Side-chain swaps in a nanobody directed at a DUF5678 protein

The starting design was a 119-residue nanobody (VHH), modelled against a DUF5678 domain-containing protein from Thermoprotei. Its three binding loops, CDR1 to CDR3, lay across a target strand and the helices flanking it.

Target sequence: MNKKIVAIKNVDEKLYRKFKALAALKGLSLGEAFNQALSLWINMSERVKVIEYLAVEEEAEANRRVYRELEDSLLKNYKDKYIAIAKGKFLGVFESRDEALDAVKRLKPRHAIITKVEPKKPRVIELGMSLFEVVR

Starting design: QVQLQESGGGLVQAGGSLRLSCAASGSISDFVQIGWYRQAPGKLRELVAAITLEGAANYADSVKGRFTISRDNAKNTVYLQMNSLKAEDTAVYYCNAKRLTGKTLYDYWGQGTQVTVSS

The two are predicted to dock like this:
Amino acid sequence: MNKKIVAIKNVDEKLYRKFKALAALKGLSLGEAFNQALSLWINMSERVKVIEYLAVEEEAEANRRVYRELEDSLLKNYKDKYIAIAKGKFLGVFESRDEALDAVKRLKPRHAIITKVEPKKPRVIELGMSLFEVVR
Amino acid sequence: QVQLQESGGGLVQAGGSLRLSCAASGSISDFVQIGWYRQAPGKLRELVAAITLEGAANYADSVKGRFTISRDNAKNTVYLQMNSLKAEDTAVYYCNAKRLTGKTLYDYWGQGTQVTVSS
């Protein structure tokens, strides 16, 4: 395990005094206590990011399922109109992308689908392009 | 079976106001979107205004700022307030409701109510 000397600016003095006192009560050196604090902070930060990512992806998959289920019905009667799907719900049919976006914004979702209803086209897959970057 | 009943149409002077009502035979909460379309003689039916279950409203450009759509879930009714009416607003106005059943989006239509704007 590699160990380093580091210098950190702008440490809150009251907080640092509490930190030193607690380290002493636990029988830890300052280095040991600092490593424990870093580990905890990193672990909690990584768990928060994973939880947020999974929540976005769960919401996105719910929206994609709604889109897949409705696509054929939409193509029959709503070609060239816009639709919006958010929070796993079909929101409606709209005359413009901006109107669909307004409906989505009202819900403040983590993910939404806003798209024009049109037949699927054959696609050539290109390096550096992602299909998912087109669908929000 | 879904039934939509429009009311509130009639003859009005240019610059005047009318309020259309669309009452549904079931709960309007069963529809993802309810709105108004209109058709003038010799023209295609066009969207006027629609409101989603969540309350988001959208309008045709020709009526923005003059027409307001609203819903009253307790009365099972959707309203179209039409202000500053113009001769070009003359048309039959149809209530439309969209319901999602399974994998299919269904449209239901009322019989229409005539709005005539005189100069």
């Amino acid at each position: 395990m590699n160990k380093k000397i580091v210098a950190i600016k702008n440490v809150d003095e009251k907080l640092y005094r509490k930190f030193k006192a607690l380290a002493a009560l636990k029988g830890l050196s300052l280095g040991e206590a600092f490593n424990q604090a870093l580990s905890l902070w990193i672990n909690m930060s990584e768990r928060v990011k994973v939880i947020e990512y999974l929540a976005v992806e769960e919401e996105a998959e719910a929206n994609r399922r709604v889109y897949r289920e409705l696509e054929d019905s939409l193509l029959k009667n709503y070609k060239d109109k816009y639709i919006a799907i958010a929070k796993g719900k079909f929101l409606g049919v709209f005359e413009s992308r901006d109107e669909a976006l307004d409906a989505v914004k009202r819900l403040k979702p983590r993910h939404a689908i806003i798209t024009k209803v049109e037949p699927k086209k054959p696609r050539v897959i290109e390096l550096g392009m992602s299909l998912f970057e087109v669908v929000r | 079976q879904v039934q939509l009943q429009e009311s509130g149409g009639g003859l009005v002077q240019a610059g005047g106001s009318l309020r259309l009502s669309c009452a549904a035979s079931g709960s309007i909460s069963d529809f993802v979107q309810i709105g108004w379309y209109r058709q003038a003689p010799g023209k295609l039916r066009e969207l006027v205004a629609a409101i989603t279950l969540e309350g988001a409203a959208n309008y045709a450009d020709s009526v923005k700022g003059r027409f307001t759509i609203s819903r009253d879930n307790a009365k099972n009714t959707v309203y179209l307030q039409m202000n500053s009416l113009k001769a070009e607003d003359t048309a039959v106005y149809y209530c439309n409701a969209k319901r999602l059943t399974g994998k299919t989006l269904y449209d239901y239509w009322g019989q229409g109510t005539q709005v005539t704007v005189s100069s």

Residues are numbered sequentially along each chain, not by an antibody scheme. CDR1 rested on the target strand from F90 to V93. CDR2 covered the target's F94 and the helix spanning E99 to L107, while CDR3 reached from the strand to the target's E69, L70, S73 and Y78. All structures and effects on binding described here were computed, and none was measured in a laboratory.

The first mutant carried K103R in CDR3, where the lysine lay against the target's E69. The swap was predicted to diminish binding sharply, and no reliable pose emerged. Arginine retains the positive charge, so charge alone was apparently insufficient here.

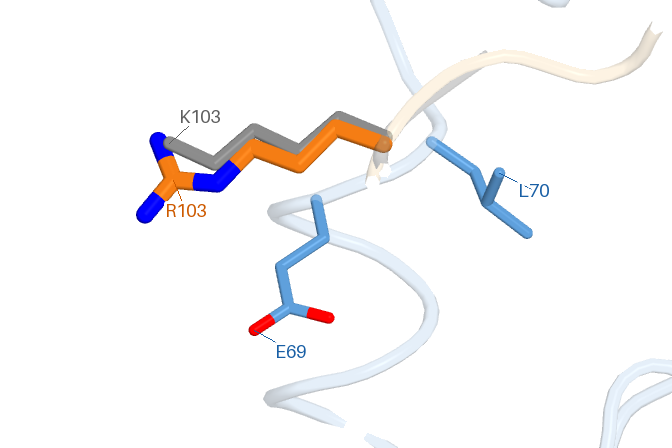
K103R beside target E69 and L70, with the old side chain in gray, the new one in orange and target residues in blue. Throughout, dashed lines are the polar contacts of just the one model drawn; the text counts only contacts that most of the models share.

The next mutant combined N58T in CDR2 with T101S in CDR3. The asparagine had rested on the target's F94 and E99, whereas T101 had no lasting contact. Predicted affinity was higher, and this design became the running best. T58 kept both contacts and added hydrogen bonds to the target's E99 and the backbone of E95, while S101 remained unengaged. The new bonds were the likelier cause, although this mutant could not separate the two swaps.

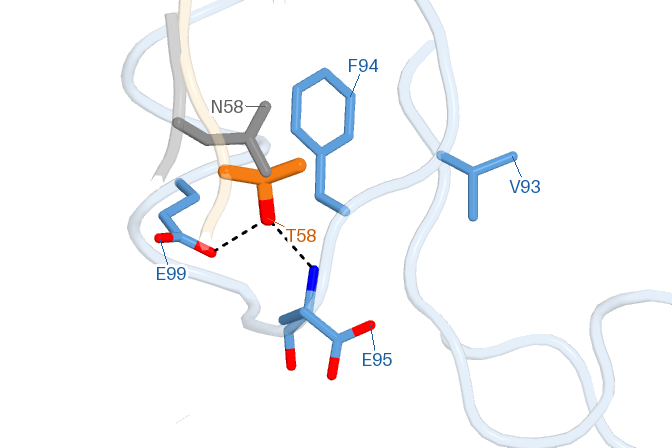
N58T with target V93, F94, E95 and E99.

T58S then removed the methyl group from that threonine, which touched the target's F94, E95 and E99. The modelled interaction became much weaker. Serine only leaned on E99, without either hydrogen bond, and a salt bridge from binder K64 to E99 also disappeared. The methyl may have both covered F94 and held the hydroxyl in a bonding orientation.

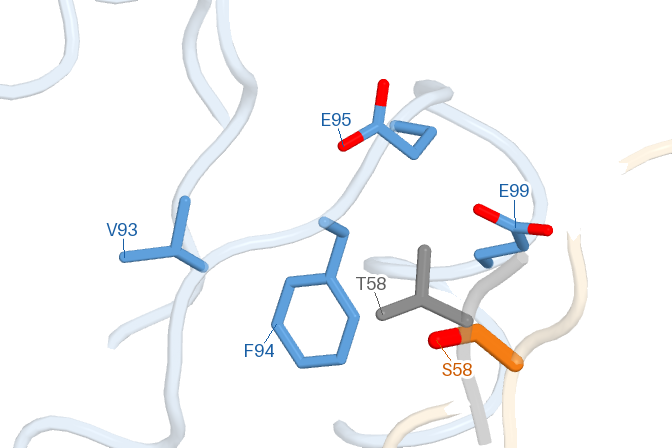
T58S with target V93, F94, E95 and E99.

T58P put proline in place of the same hydrogen-bonding threonine. This was predicted to be very harmful, and the nanobody could not be placed with confidence. Proline lacks a hydroxyl and constrains the backbone, either of which could have unsettled the site.

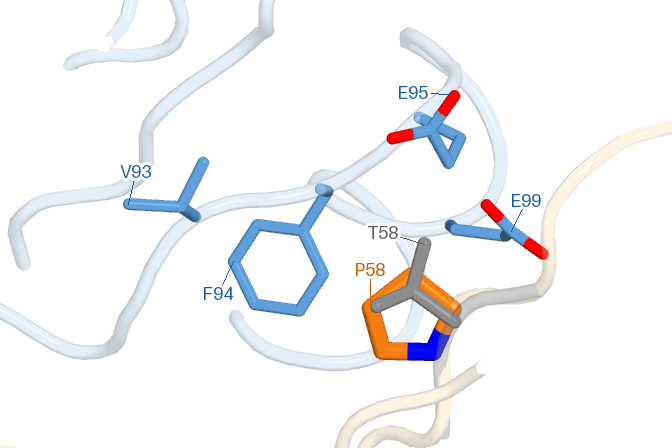
T58P laid onto the earlier design's pose, with target V93, F94, E95 and E99.

A57T enlarged the neighbouring CDR2 residue, which only grazed the target's E99. The swap was predicted to boost binding and was carried forward. Threonine merely brushed the target's F94 and E99, and binder E54 lost its contact with target L107, so the contacts did not explain the gain.

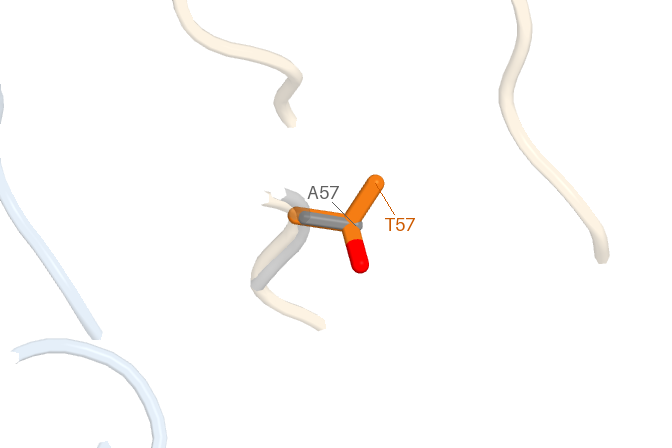
A57T, with no target residue close enough to be drawn.

In CDR3, D107E lengthened an aspartate that was hydrogen-bonded to the target's Y78. Predicted affinity fell far below that of the running best, with no dependable pose. The extra methylene may have been hard to accommodate beside the tyrosine.

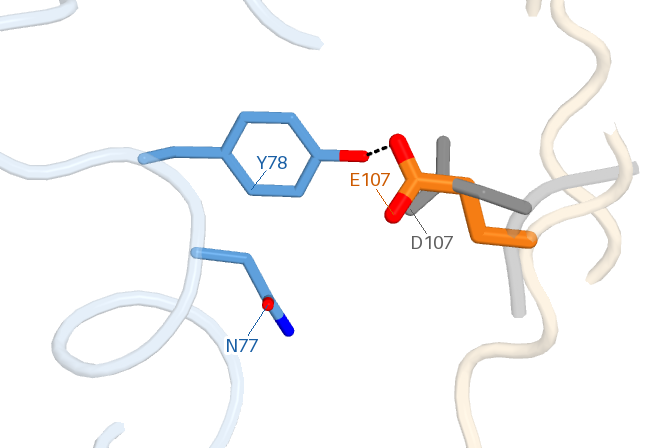
D107E with target N77 and Y78.

K98I replaced a CDR3 lysine that hydrogen-bonded to the target's Y78 and lay against both Y78 and V93. The modelled interaction weakened. Isoleucine kept only the packing against Y78. Binder L105 gained a contact with target L74, but binder Q33, A56 and T58 lost their packing against G92, R106 and E99, respectively. A short, nonpolar side chain probably could not link the tyrosine to the strand as lysine had.

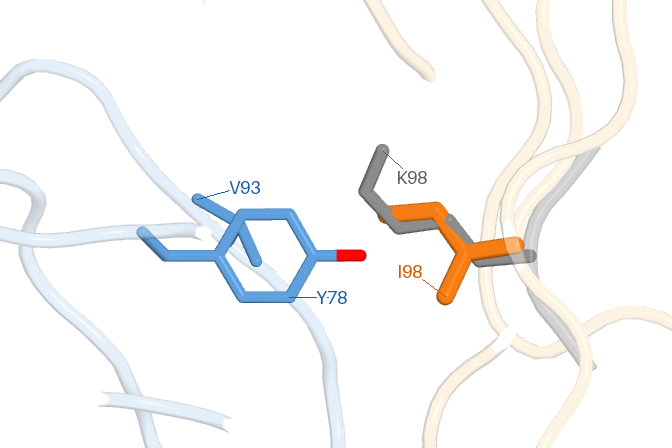
K98I with target Y78 and V93.

L100I changed the branching of a CDR3 leucine that sat on the target's L70. It was predicted to be helpful and joined the running best. Isoleucine touched both L70 and F90, suggesting that its shape better filled the hydrophobic space between the target's helix and strand.

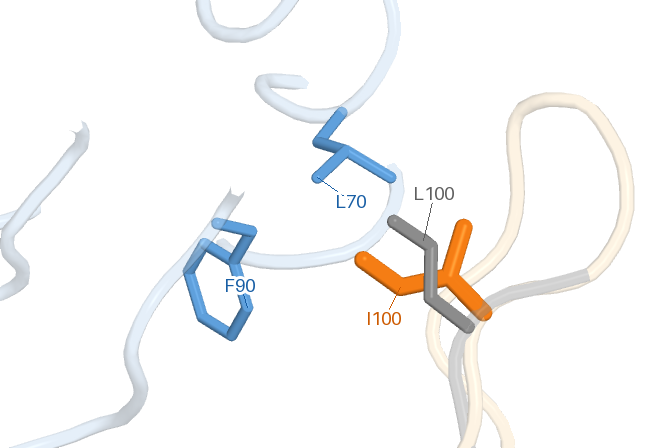
L100I with target L70 and F90.

E54M and T57S were made together in CDR2, where E54 again rested on the target's L107 and T57 skimmed F94 and E99. Predicted affinity was much lower. M54 kept the L107 contact and made a backbone hydrogen bond to target R106, while S57 only grazed E99. These contacts did not account for the loss, and neither swap could be blamed individually.

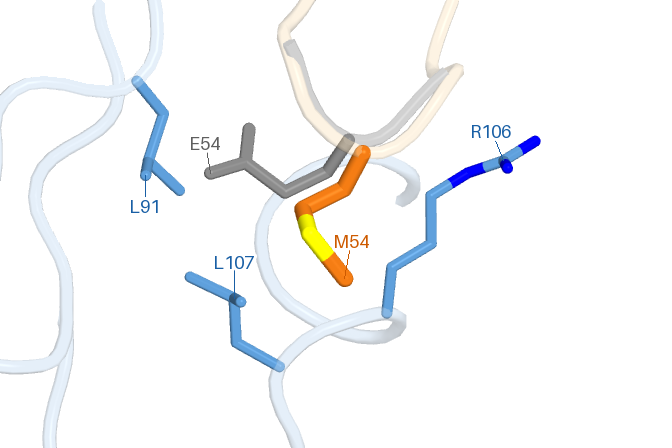
E54M with target L91, R106 and L107.

D107E was tried again, now alongside I100, with the aspartate both bonded to and packed against the target's Y78. It was predicted to diminish binding greatly. Glutamate kept both interactions, and binder E54 gained a backbone hydrogen bond to target R106. However, binder L105 lost its backbone bond to target S73 and its contact with Y78. The longer acid seemed to hold the tyrosine at the cost of displacing its own loop.

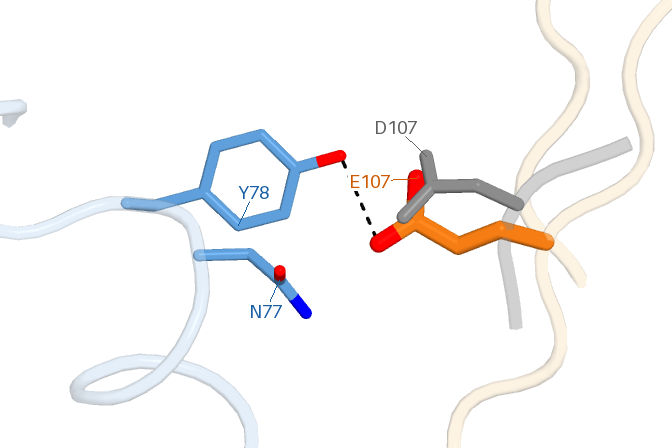
D107E in the design carrying I100, with target N77 and Y78.

T52I altered a CDR2 threonine that lay on the target's F94. The swap was predicted to be highly harmful and yielded no trustworthy pose. Although the surrounding surface is hydrophobic, isoleucine may have been too bulky, or the hydroxyl may have supported the loop.

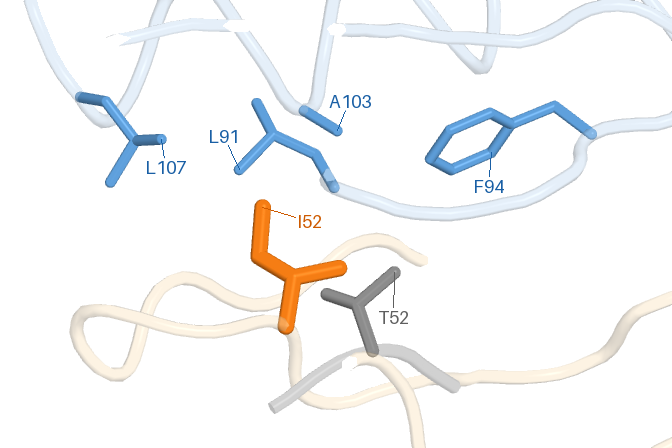
T52I with target L91, F94, A103 and L107.

T104E introduced a charge at a CDR3 position that had only slight contact with the target's L70 and S73. It was predicted to be harmless but no real improvement, and was not retained. Glutamate formed a hydrogen bond to S73 and a salt bridge with target K76. The cost of drawing these polar groups out of water may have cancelled the benefit.

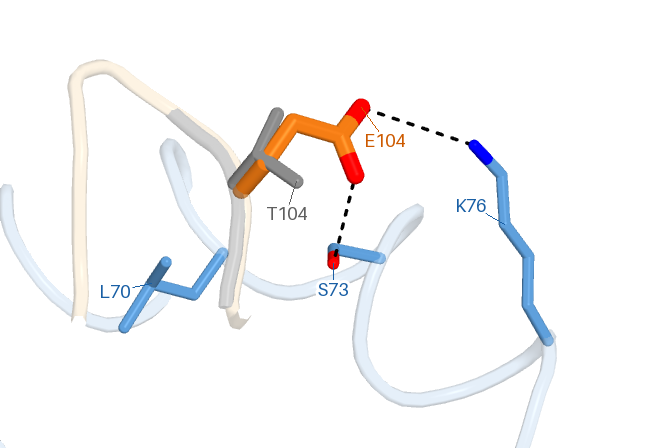
T104E with target L70, S73 and K76.

K98R exchanged the lysine spanning the target's Y78 and V93 for another positive residue. The modelled interaction was far weaker, and its geometry was uncertain. Taken with K98I, this suggested that the site suited lysine's slender chain and compact charged tip.

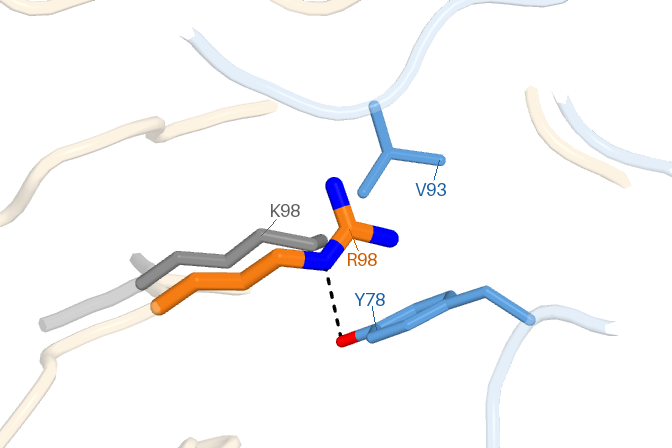
K98R with target Y78 and V93.

L105F enlarged a CDR3 leucine that contacted the target's Y78 and F90 and bonded to S73 through its backbone. Predicted affinity dropped steeply. Phenylalanine touched S73, L74, Y78 and F90, but the hydrogen bond was gone. The ring probably pushed the loop backbone away from the helix.

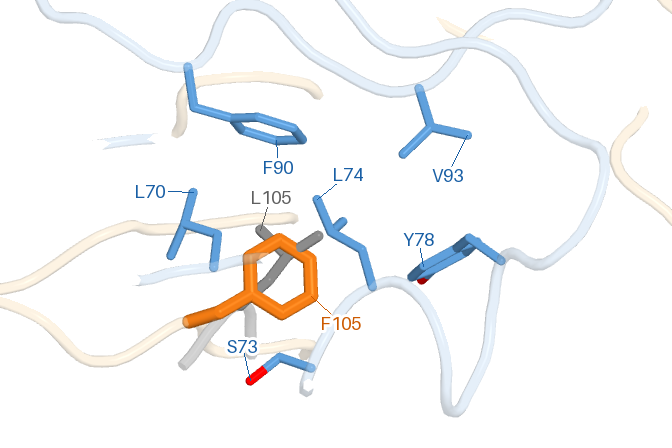
L105F with target L70, S73, L74, Y78, F90 and V93.

T58N restored the original asparagine in place of the threonine bonded to the target's E95 and E99. The reversal was predicted to diminish binding severely. Asparagine still lay against F94 and E99 but made neither hydrogen bond. Because S101 stayed in place, this isolated position 58 and supported threonine as the source of the earlier paired gain.

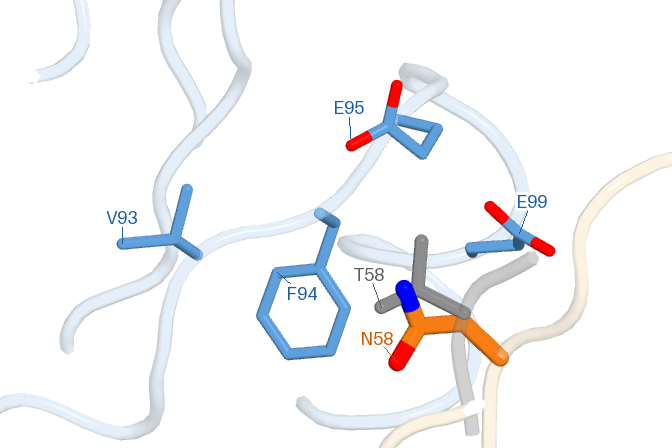
T58N with target V93, F94, E95 and E99.

The best design overall carried A57T, N58T, L100I and T101S. Its predicted affinity was far higher than that of the starting design, although its interface was modelled with only moderate confidence.

Final design: QVQLQESGGGLVQAGGSLRLSCAASGSISDFVQIGWYRQAPGKLRELVAAITLEGATTYADSVKGRFTISRDNAKNTVYLQMNSLKAEDTAVYYCNAKRISGKTLYDYWGQGTQVTVSS

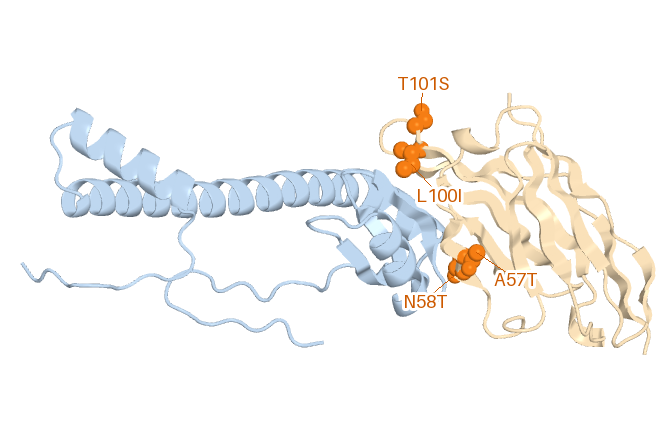
The whole final complex, with the target in pale blue, the binder in pale orange and side chains that differ from the start as orange spheres.

In CDR2, the predictions favored threonine at 58, where it covered the target's F94 and bonded to E99 and the E95 backbone. They also preferred threonine to isoleucine at 52 and, for unclear reasons, to alanine at 57. Binder V32 and Q33 held the strand, and Y59 and K64 engaged target E99, but these positions were never varied.

In CDR3, the predictions favored aliphatic side chains around the target's F90, namely isoleucine at 100 and leucine at 105. They also favored lysine at 98 and aspartate at 107 against target Y78, and lysine at 103 beside target E69. They argued against arginine for either lysine, isoleucine at 98, a longer acid at 107, phenylalanine at 105, the E54M and T57S pair, and serine, proline or asparagine at 58. On this surface, predicted binding appeared to depend more on exact side-chain shape than on conserved charge or added contacts.